Researcher: What surface does the binder cover on this target, a low molecular weight phosphatase family protein from unclassified Caldilineaceae?

Target: MHSSPAAPPAVLFVCTLNYYRSRFAHLYFNHLAKGTGLRAESRGLVVDRSRMQGMSYYAGQALQVVGVDVTEGDKRDPVQLTELDIRQAGRLIALCRSEHEPVVAARFPAYWDRFEYWDVLDIDARHTNAALGRDCRRQVERLWMDLRRDIGIG

Starting binder: MESGPGTSEGREERRRILRIILEILLTIYRELFVEKHELQDILDALERRKRGDVSEEIKEIIEALIEIVREPIEEVDEQIKITQELIAQ

In silico complex, binder last:
């Protein structure tokens, strides 16, 4: 009953699983935007909670490095993106075009023009969990600097 | 089946089949990313242990295990690329 119908998220971060990248982006944005009235949420494109639960341990480690105090509530299970989420969000950001655009086109074709795409690549053999956290951090900070300027708080 | 592929009934059957194929592809896609994250977590744990206070003998074993884990990660990445292309069609 906590949900406030008058306060949809200003930013909705989307990745494939809602396990690492979109969770890091979501929580770090909220850390940066604390006290401003802006908030983010996160979702996944192809979530199955029987296959993956909670939040990546390494996302939690990356958040601690940037000073976020991760709560047990923050470690909730992944959440599947819905049409309602798409309609309610202010900015809708899929973190990696090559990974996410095919799924968006397949599952949400009516909303193709709602998504902004970043290029935060997922993990590979030479791209560690720590490097992924740094990539996400850089993009979130750039977004925050742009939004802060747009709303006149600094 | 009484209809051909150009009829209303044939078009509906084709759409049903394509949706089943898409759901299979999305399931495969999800499972590839799950496997990739699991393998990367193992790799990171091994890297962390290598940096710890371990003998050179143990460090050599850890390095060998790291190389074993890298190969499946590269294979999963290639399968992800193939699956992306199939979803896009």
């Amino acid at each position: 009953m906590h949900s406030s119908p008058a306060a949809p998220p200003a930013v909705l971060f989307v990745c494939t699983l809602n396990y690492y990248r979109s969770r890091f982006a979501h929580l770090y944005f909220n850390h940066l935007a604390k006290g401003t009235g802006l908030r983010a949420e996160s979702r996944g494109l192809v979530v199955d909670r029987s296959r993956m639960q909670g939040m990546s341990y390494y996302a939690g480690q990356a958040l601690q490095v940037v000073g976020v105090d991760v709560t047990e509530g923050d470690k909730r299970d992944p959440v599947q993106l819905t049409e309602l989420d798409i309609r309610q969000a202010g900015r809708l950001i899929a973190l990696c075009r090559s990974e996410h655009e095919p799924v968006v086109a397949a599952r949400f074709p009516a909303y193709w023009d709602r998504f902004e795409y970043w290029d935060v690549l997922d993990i590979d053999a030479r791209h560690t969990n720590a490097a992924l956290g740094r990539d996400c951090r850089r993009q979130v900070e750039r977004l925050w600097m742009d939004l802060r300027r747009d709303i006149g708080i600094g | 089946m009484e209809s051909g592929p150009g009829t209303s009934e044939g078009r509906e059957e084709r759409r049903r089949i394509l949706r089943i194929i898409l759901e299979i592809l999305l399931t495969i896609y999800r499972e590839l990313f799950v496997e990739k994250h699991e393998l990367q977590d193992i790799l990171d744990a091994l890297e962390r242990r290598k940096r710890g206070d371990v003998s050179e003998e143990i460090k050599e074993i850890i390095e060998a295990l790291i190389e074993i884990v890298r190969e499946p990660i590269e294979e999963v990445d290639e399968q992800i690329k193939i699956t992306q292309e199939l979803i896009a069609q």

Modeller: Its two helices lie across the target's loops around Leu17, Asp48 and Asp122 to Thr128, and a helical patch from Ser98 to Arg107. The complexes are models, so every structure and binding outcome here is computed, not measured.

Researcher: The first mutant changes binder Glu23 to Leu and Arg30 to Ile. What does that do?

Modeller: These first-helix residues form salt bridges with target Arg107 and Asp48, respectively, and Arg30 also touches Val46. Predicted binding is weaker, so the starting design remains the template. Ile30 keeps only Val46, and Leu23 has no stable partner. Losing charge pairs is the likely cost.

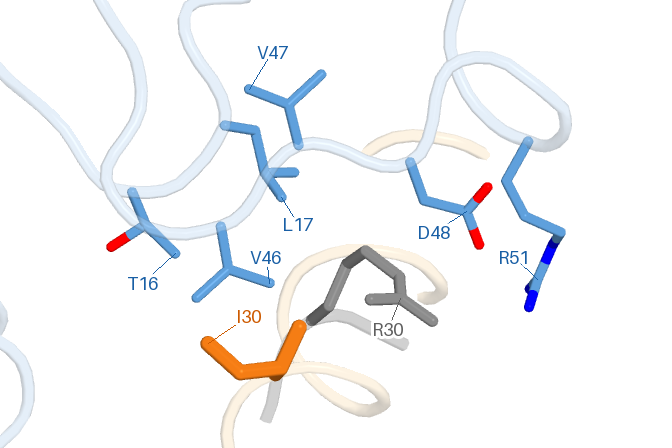
Arg30 to Ile near target Val46 and Asp48, with the old side chain gray, the new one orange and target residues blue. Only one of the repeated predictions is pictured each time, with dashes for its possible hydrogen bonds; the description keeps to bonds found in a majority of the models.

Researcher: What about Lys36 to Ile, Asp41 to Ser and Glu74 to Met?

Modeller: Lys36 hydrogen-bonds to the backbone of target Ile123, Asp41 rests against Tyr58, and Glu74, on the second helix, pairs with Arg126. The mutant scores far below the template, with no reliable placement on the target. Lost polar links may be responsible, but no single change can be blamed.

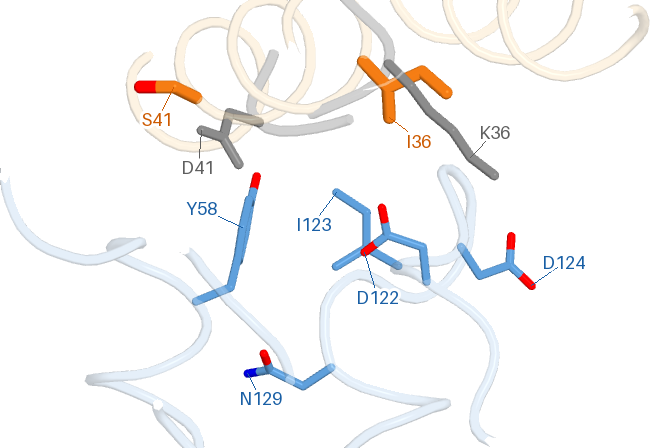
Lys36 to Ile and Asp41 to Ser, with target Tyr58, Asp122 and Ile123.

Researcher: And Arg30 to Lys with Gln84 to Phe?

Modeller: Arg30 holds target Asp48, while Gln84, on the second helix, hydrogen-bonds to the Ser98 backbone. The pair is predicted to be strongly deleterious, and the binding arrangement is uncertain. Lysine keeps the charge but lacks arginine's forked tip, and phenylalanine cannot make glutamine's bond. Either could matter.

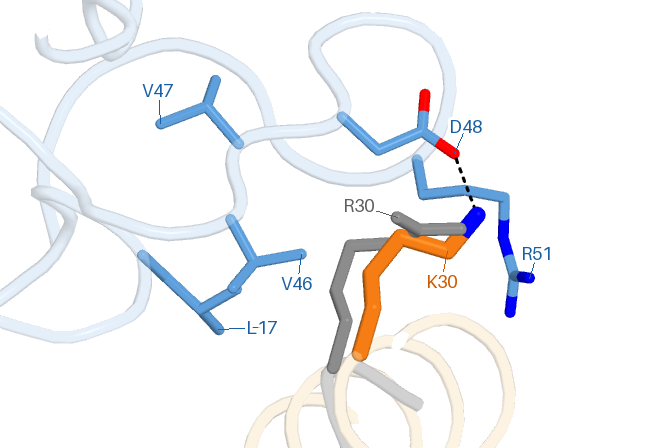
Arg30 to Lys beside target Val46, Asp48 and Arg51.

Researcher: How do Tyr29 to Leu and Phe33 to Val fare?

Modeller: Tyr29 touches target Val103 and bonds to the Glu99 backbone; Phe33 sits against Thr16, Leu17, Glu99 and Asp122. Predicted binding is much weaker, and no convincing complex emerges. Shrinking both rings probably leaves the middle of the interface underfilled.

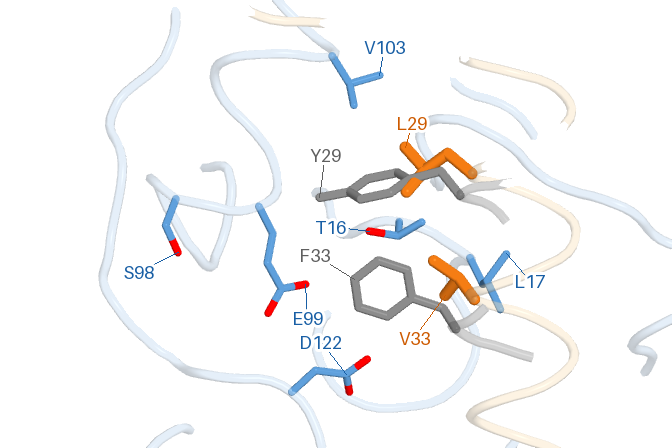
Tyr29 to Leu and Phe33 to Val, with target Thr16, Leu17, Glu99 and Val103.

Researcher: What happens with His37 to Arg, Asp44 to Glu and Asp77 to Gln?

Modeller: His37 touches target Ile123, Asp44 contacts Tyr58 and bonds to Asn129, and Asp77 lies near the like-charged Asp124. This mutant outperforms the template in silico and replaces it. Arg37 reaches Tyr19 and Tyr20, bonds to Asn129 and forms a salt bridge with Asp122, as binder Lys36 now does. Glu44 adds a bond to the Asn129 backbone, and Gln77 removes the like-charge pairing. The set plausibly suits this acidic loop better, though the credit cannot be divided.

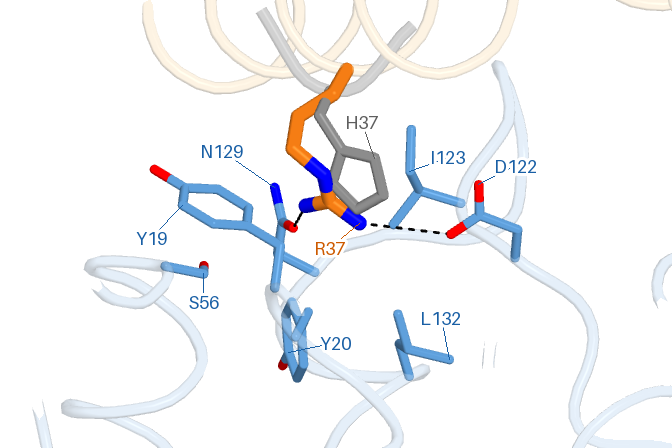
His37 to Arg among target Tyr19, Tyr20, Asp122 and Ile123.

Researcher: What about Glu74 to Asp alone?

Modeller: In the current template, Glu74 has no consistent target contact. Shortening it is predicted to be beneficial, and Asp74 is carried forward. It forms a salt bridge with target Arg126, perhaps because a less flexible side chain holds the charge in place.

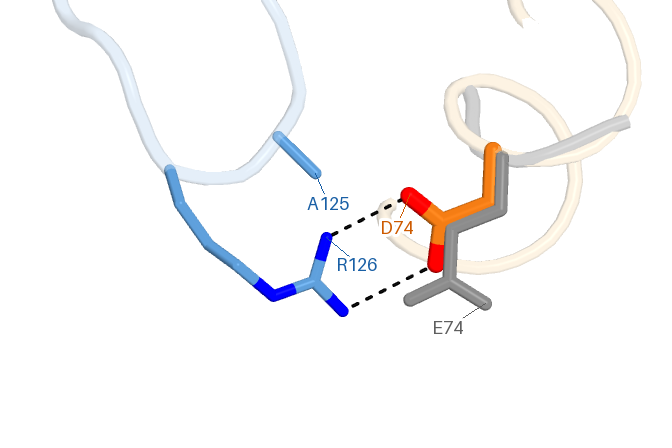
Glu74 to Asp beside target Ala125 and Arg126.

Researcher: And Leu18 to Lys with Gln40 to His?

Modeller: Leu18 has no regular partner on the target; Gln40 touches Ile123 and bonds to the Asp124 backbone. Predicted binding is stronger, and both changes join the template. His40 keeps those contacts, adds Thr128 and bonds to the His127 backbone. A ring bridging two parts of the loop is the likelier explanation, since Lys18 gains no contact, but neither change appears alone.

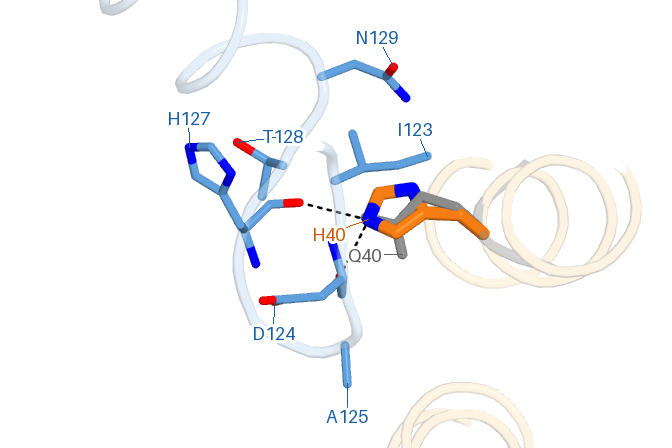
Gln40 to His against the target loop from Ile123 to Asn129.

Researcher: Does Glu23 to Val make a difference?

Modeller: Glu23 pairs with target Arg107. The change is predicted to be neutral, and the template stays. Val23 finds no lasting contact, so that salt bridge seems dispensable. This points toward Arg30 as the costlier loss in the first mutant.

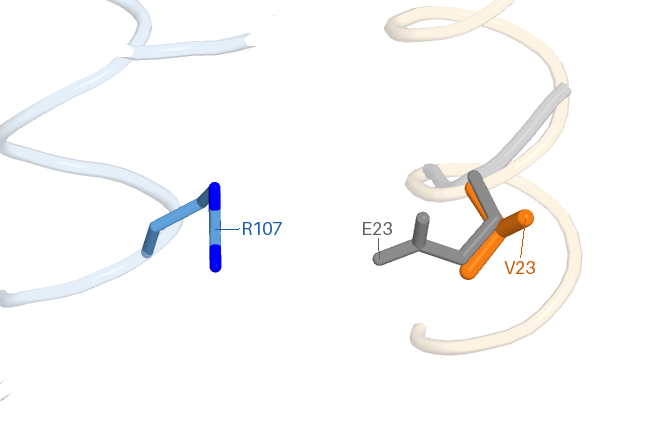
Glu23 to Val near target Arg107.

Researcher: What about Glu23 to Asp, Arg37 to Ser and His40 to Asn?

Modeller: Glu23 meets target Arg107, Arg37 spans Tyr19, Tyr20, Asp122 and Ile123, and His40 makes its backbone bonds. The mutant underperforms in silico. Asp23 loses its partner, Ser37 only grazes the surface, and Asn40 retains just Ile123. Given the tolerance at binder position 23, the smaller residues at 37 and 40 probably account for it.

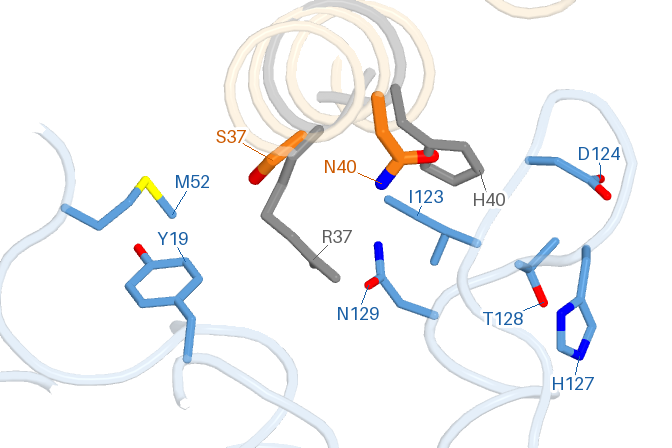
Arg37 to Ser and His40 to Asn, with target Tyr19, Ile123, Asp124 and His127.

Researcher: And Arg30 to Glu, Phe33 to Val and Arg70 to Ile?

Modeller: Arg30 pairs with target Asp48, and Phe33 covers Thr16, Leu17 and Glu99. On the second helix, Arg70 bonds to the Ala125 backbone, close to the like-charged Arg126. These changes are predicted to weaken binding. Glu30 trades Asp48 for hydrogen bonds to Ser50, Val33 loses Glu99, and Ile70 merely touches Ala125. The new bonds apparently cannot offset the lost charge pair and packing.

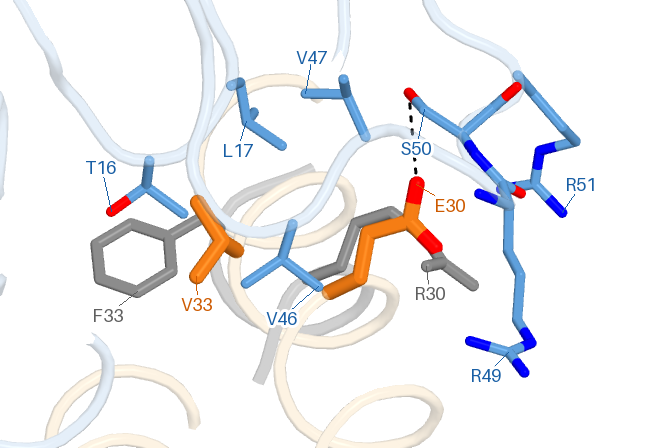
Arg30 to Glu and Phe33 to Val, with target Thr16, Leu17, Val46 and Ser50.

Researcher: How about Glu23 to Leu, Asp41 to Asn and Arg70 to Lys?

Modeller: Glu23 has its bridge to target Arg107, Asp41 only brushes Tyr58, and Arg70 bonds to Ala125. Predicted binding is essentially unchanged, so none is adopted. Leu23 loses the bridge, Asn41 still brushes Tyr58, and Lys70 touches Ala125 without the bond. Those lost links seem minor, although moving away from Arg126 could compensate.

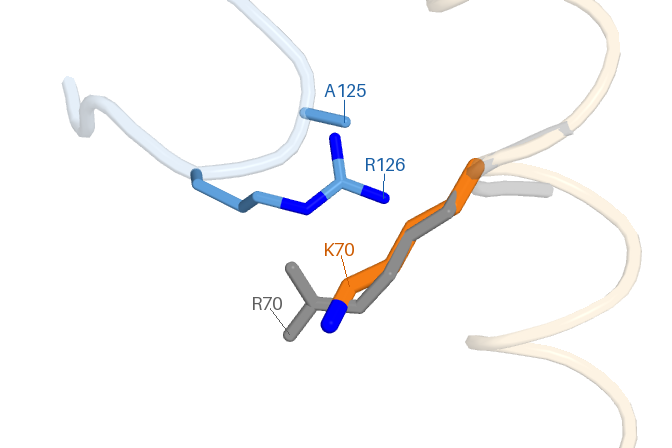
Arg70 to Lys beside target Ala125 and Arg126.

Researcher: What do Leu26 to Phe, Leu43 to Phe and Gln84 to Met do?

Modeller: Leu26 nestles among target Val46, Val103 and Arg107, Leu43 touches Ala125, and Gln84 bonds to Ser98. The combination scores far below the template. Phe26 adds Ala106, Phe43 scarcely reaches Ala125, and Met84 swaps its bond for contact with Pro102 and Val103. Binder Phe33 loses Thr16 and Leu17, and Lys36 its bridge to Asp122, suggesting that extra bulk displaces the first helix.

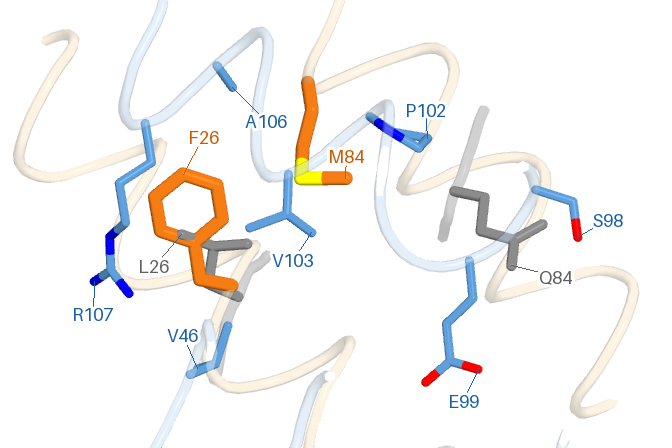
Leu26 to Phe and Gln84 to Met, with target Val46, Ser98, Pro102 and Val103.

Researcher: And Tyr29 to Arg, Arg48 to Trp and Arg70 to Tyr?

Modeller: The original residues hydrogen-bond to the target's Glu99 backbone, Tyr58 and Ala125 backbone, respectively. The mutant is predicted to be severely deleterious and has no dependable bound position. Putting a charge where Tyr29 meets nonpolar Val103 may hurt, but the other changes could too.

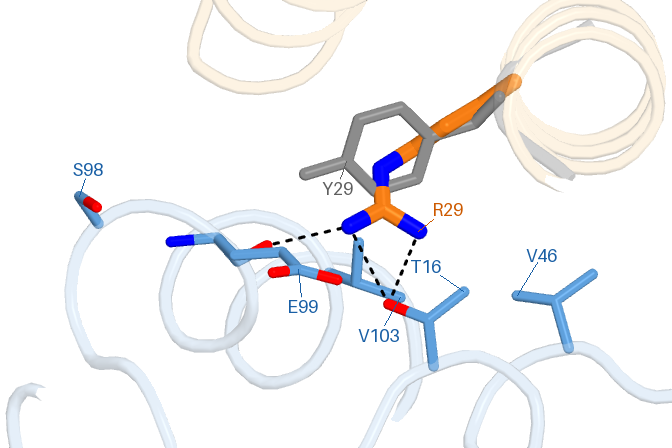
Tyr29 to Arg near target Glu99 and Val103.

Researcher: What about Arg37 to Tyr alone?

Modeller: Arg37 lies against target Tyr19, Tyr20 and Ile123 and pairs with Asp122. The mutant scores about level with the template, which keeps arginine. Tyr37 touches Leu17, Tyr19, Met52 and Ile123 and hydrogen-bonds to Asp122. Reach and a hydrogen-bond donor may matter more here than charge.

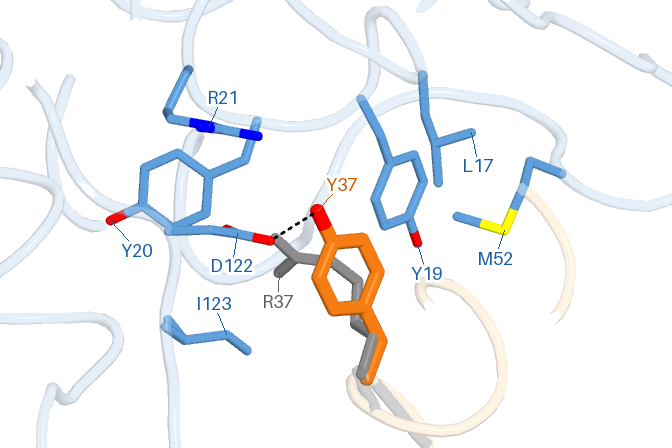
Arg37 to Tyr among target Leu17, Tyr19, Met52 and Asp122.

Researcher: And Leu22 to Val, Leu26 to Glu and Gln84 to Met?

Modeller: Leu22 touches target Ala106, Leu26 meets Val46, Val103 and Arg107, and Gln84 bonds to Ser98. Predicted binding is weaker. Val22 loses its contact, Glu26 gains a salt bridge with Arg107 but leaves Val103, and Met84 touches only Pro102. Binder Ile87 also loses Pro102 and Val103. A charge pair seems a poor exchange for this nonpolar packing and the Ser98 bond.

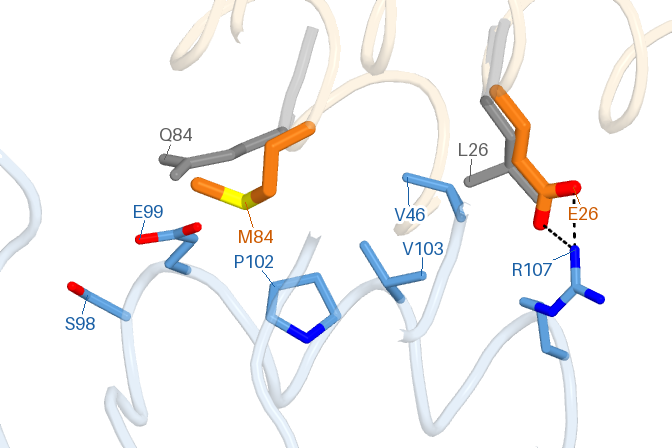
Leu26 to Glu and Gln84 to Met, with target Ser98, Pro102, Val103 and Arg107.

Researcher: Which design comes out best overall?

Modeller: The template carrying Leu18 to Lys, His37 to Arg, Gln40 to His, Asp44 to Glu, Glu74 to Asp and Asp77 to Gln. Its predicted binding is much stronger than the starting design's, and its interface is modelled with confidence.

Final binder: MESGPGTSEGREERRRIKRIILEILLTIYRELFVEKRELHDILEALERRKRGDVSEEIKEIIEALIEIVREPIDEVQEQIKITQELIAQ

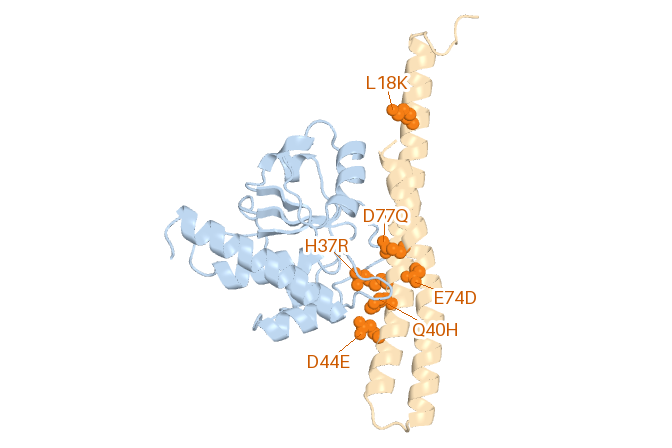
The whole final complex, with the target pale blue, the binder pale orange and side chains that differ from the start as orange spheres.

Researcher: What does this target want from a binder?

Modeller: Around the target's Asp122 to Asn129 stretch, the predictions favor a long hydrogen-bond donor, Arg or Tyr, at binder position 37, His40 against the backbone, Glu44 beside Asn129, and Asp74 facing Arg126. They also favor keeping binder Lys36 near Asp122 and an uncharged residue at 77.

Elsewhere they favor the binder's aromatic Tyr29 and Phe33 over target Val103 and Leu17, leucines at 22 and 26 on the helical patch, Arg30 opposite Asp48, and Gln84 at the Ser98 backbone. Binder position 23 appears tolerant. The predictions argue against shrinking the central rings, putting bulk or charge at 26, or stripping the polar links at 30, 37, 40 and 84, though those warnings rest on combined changes.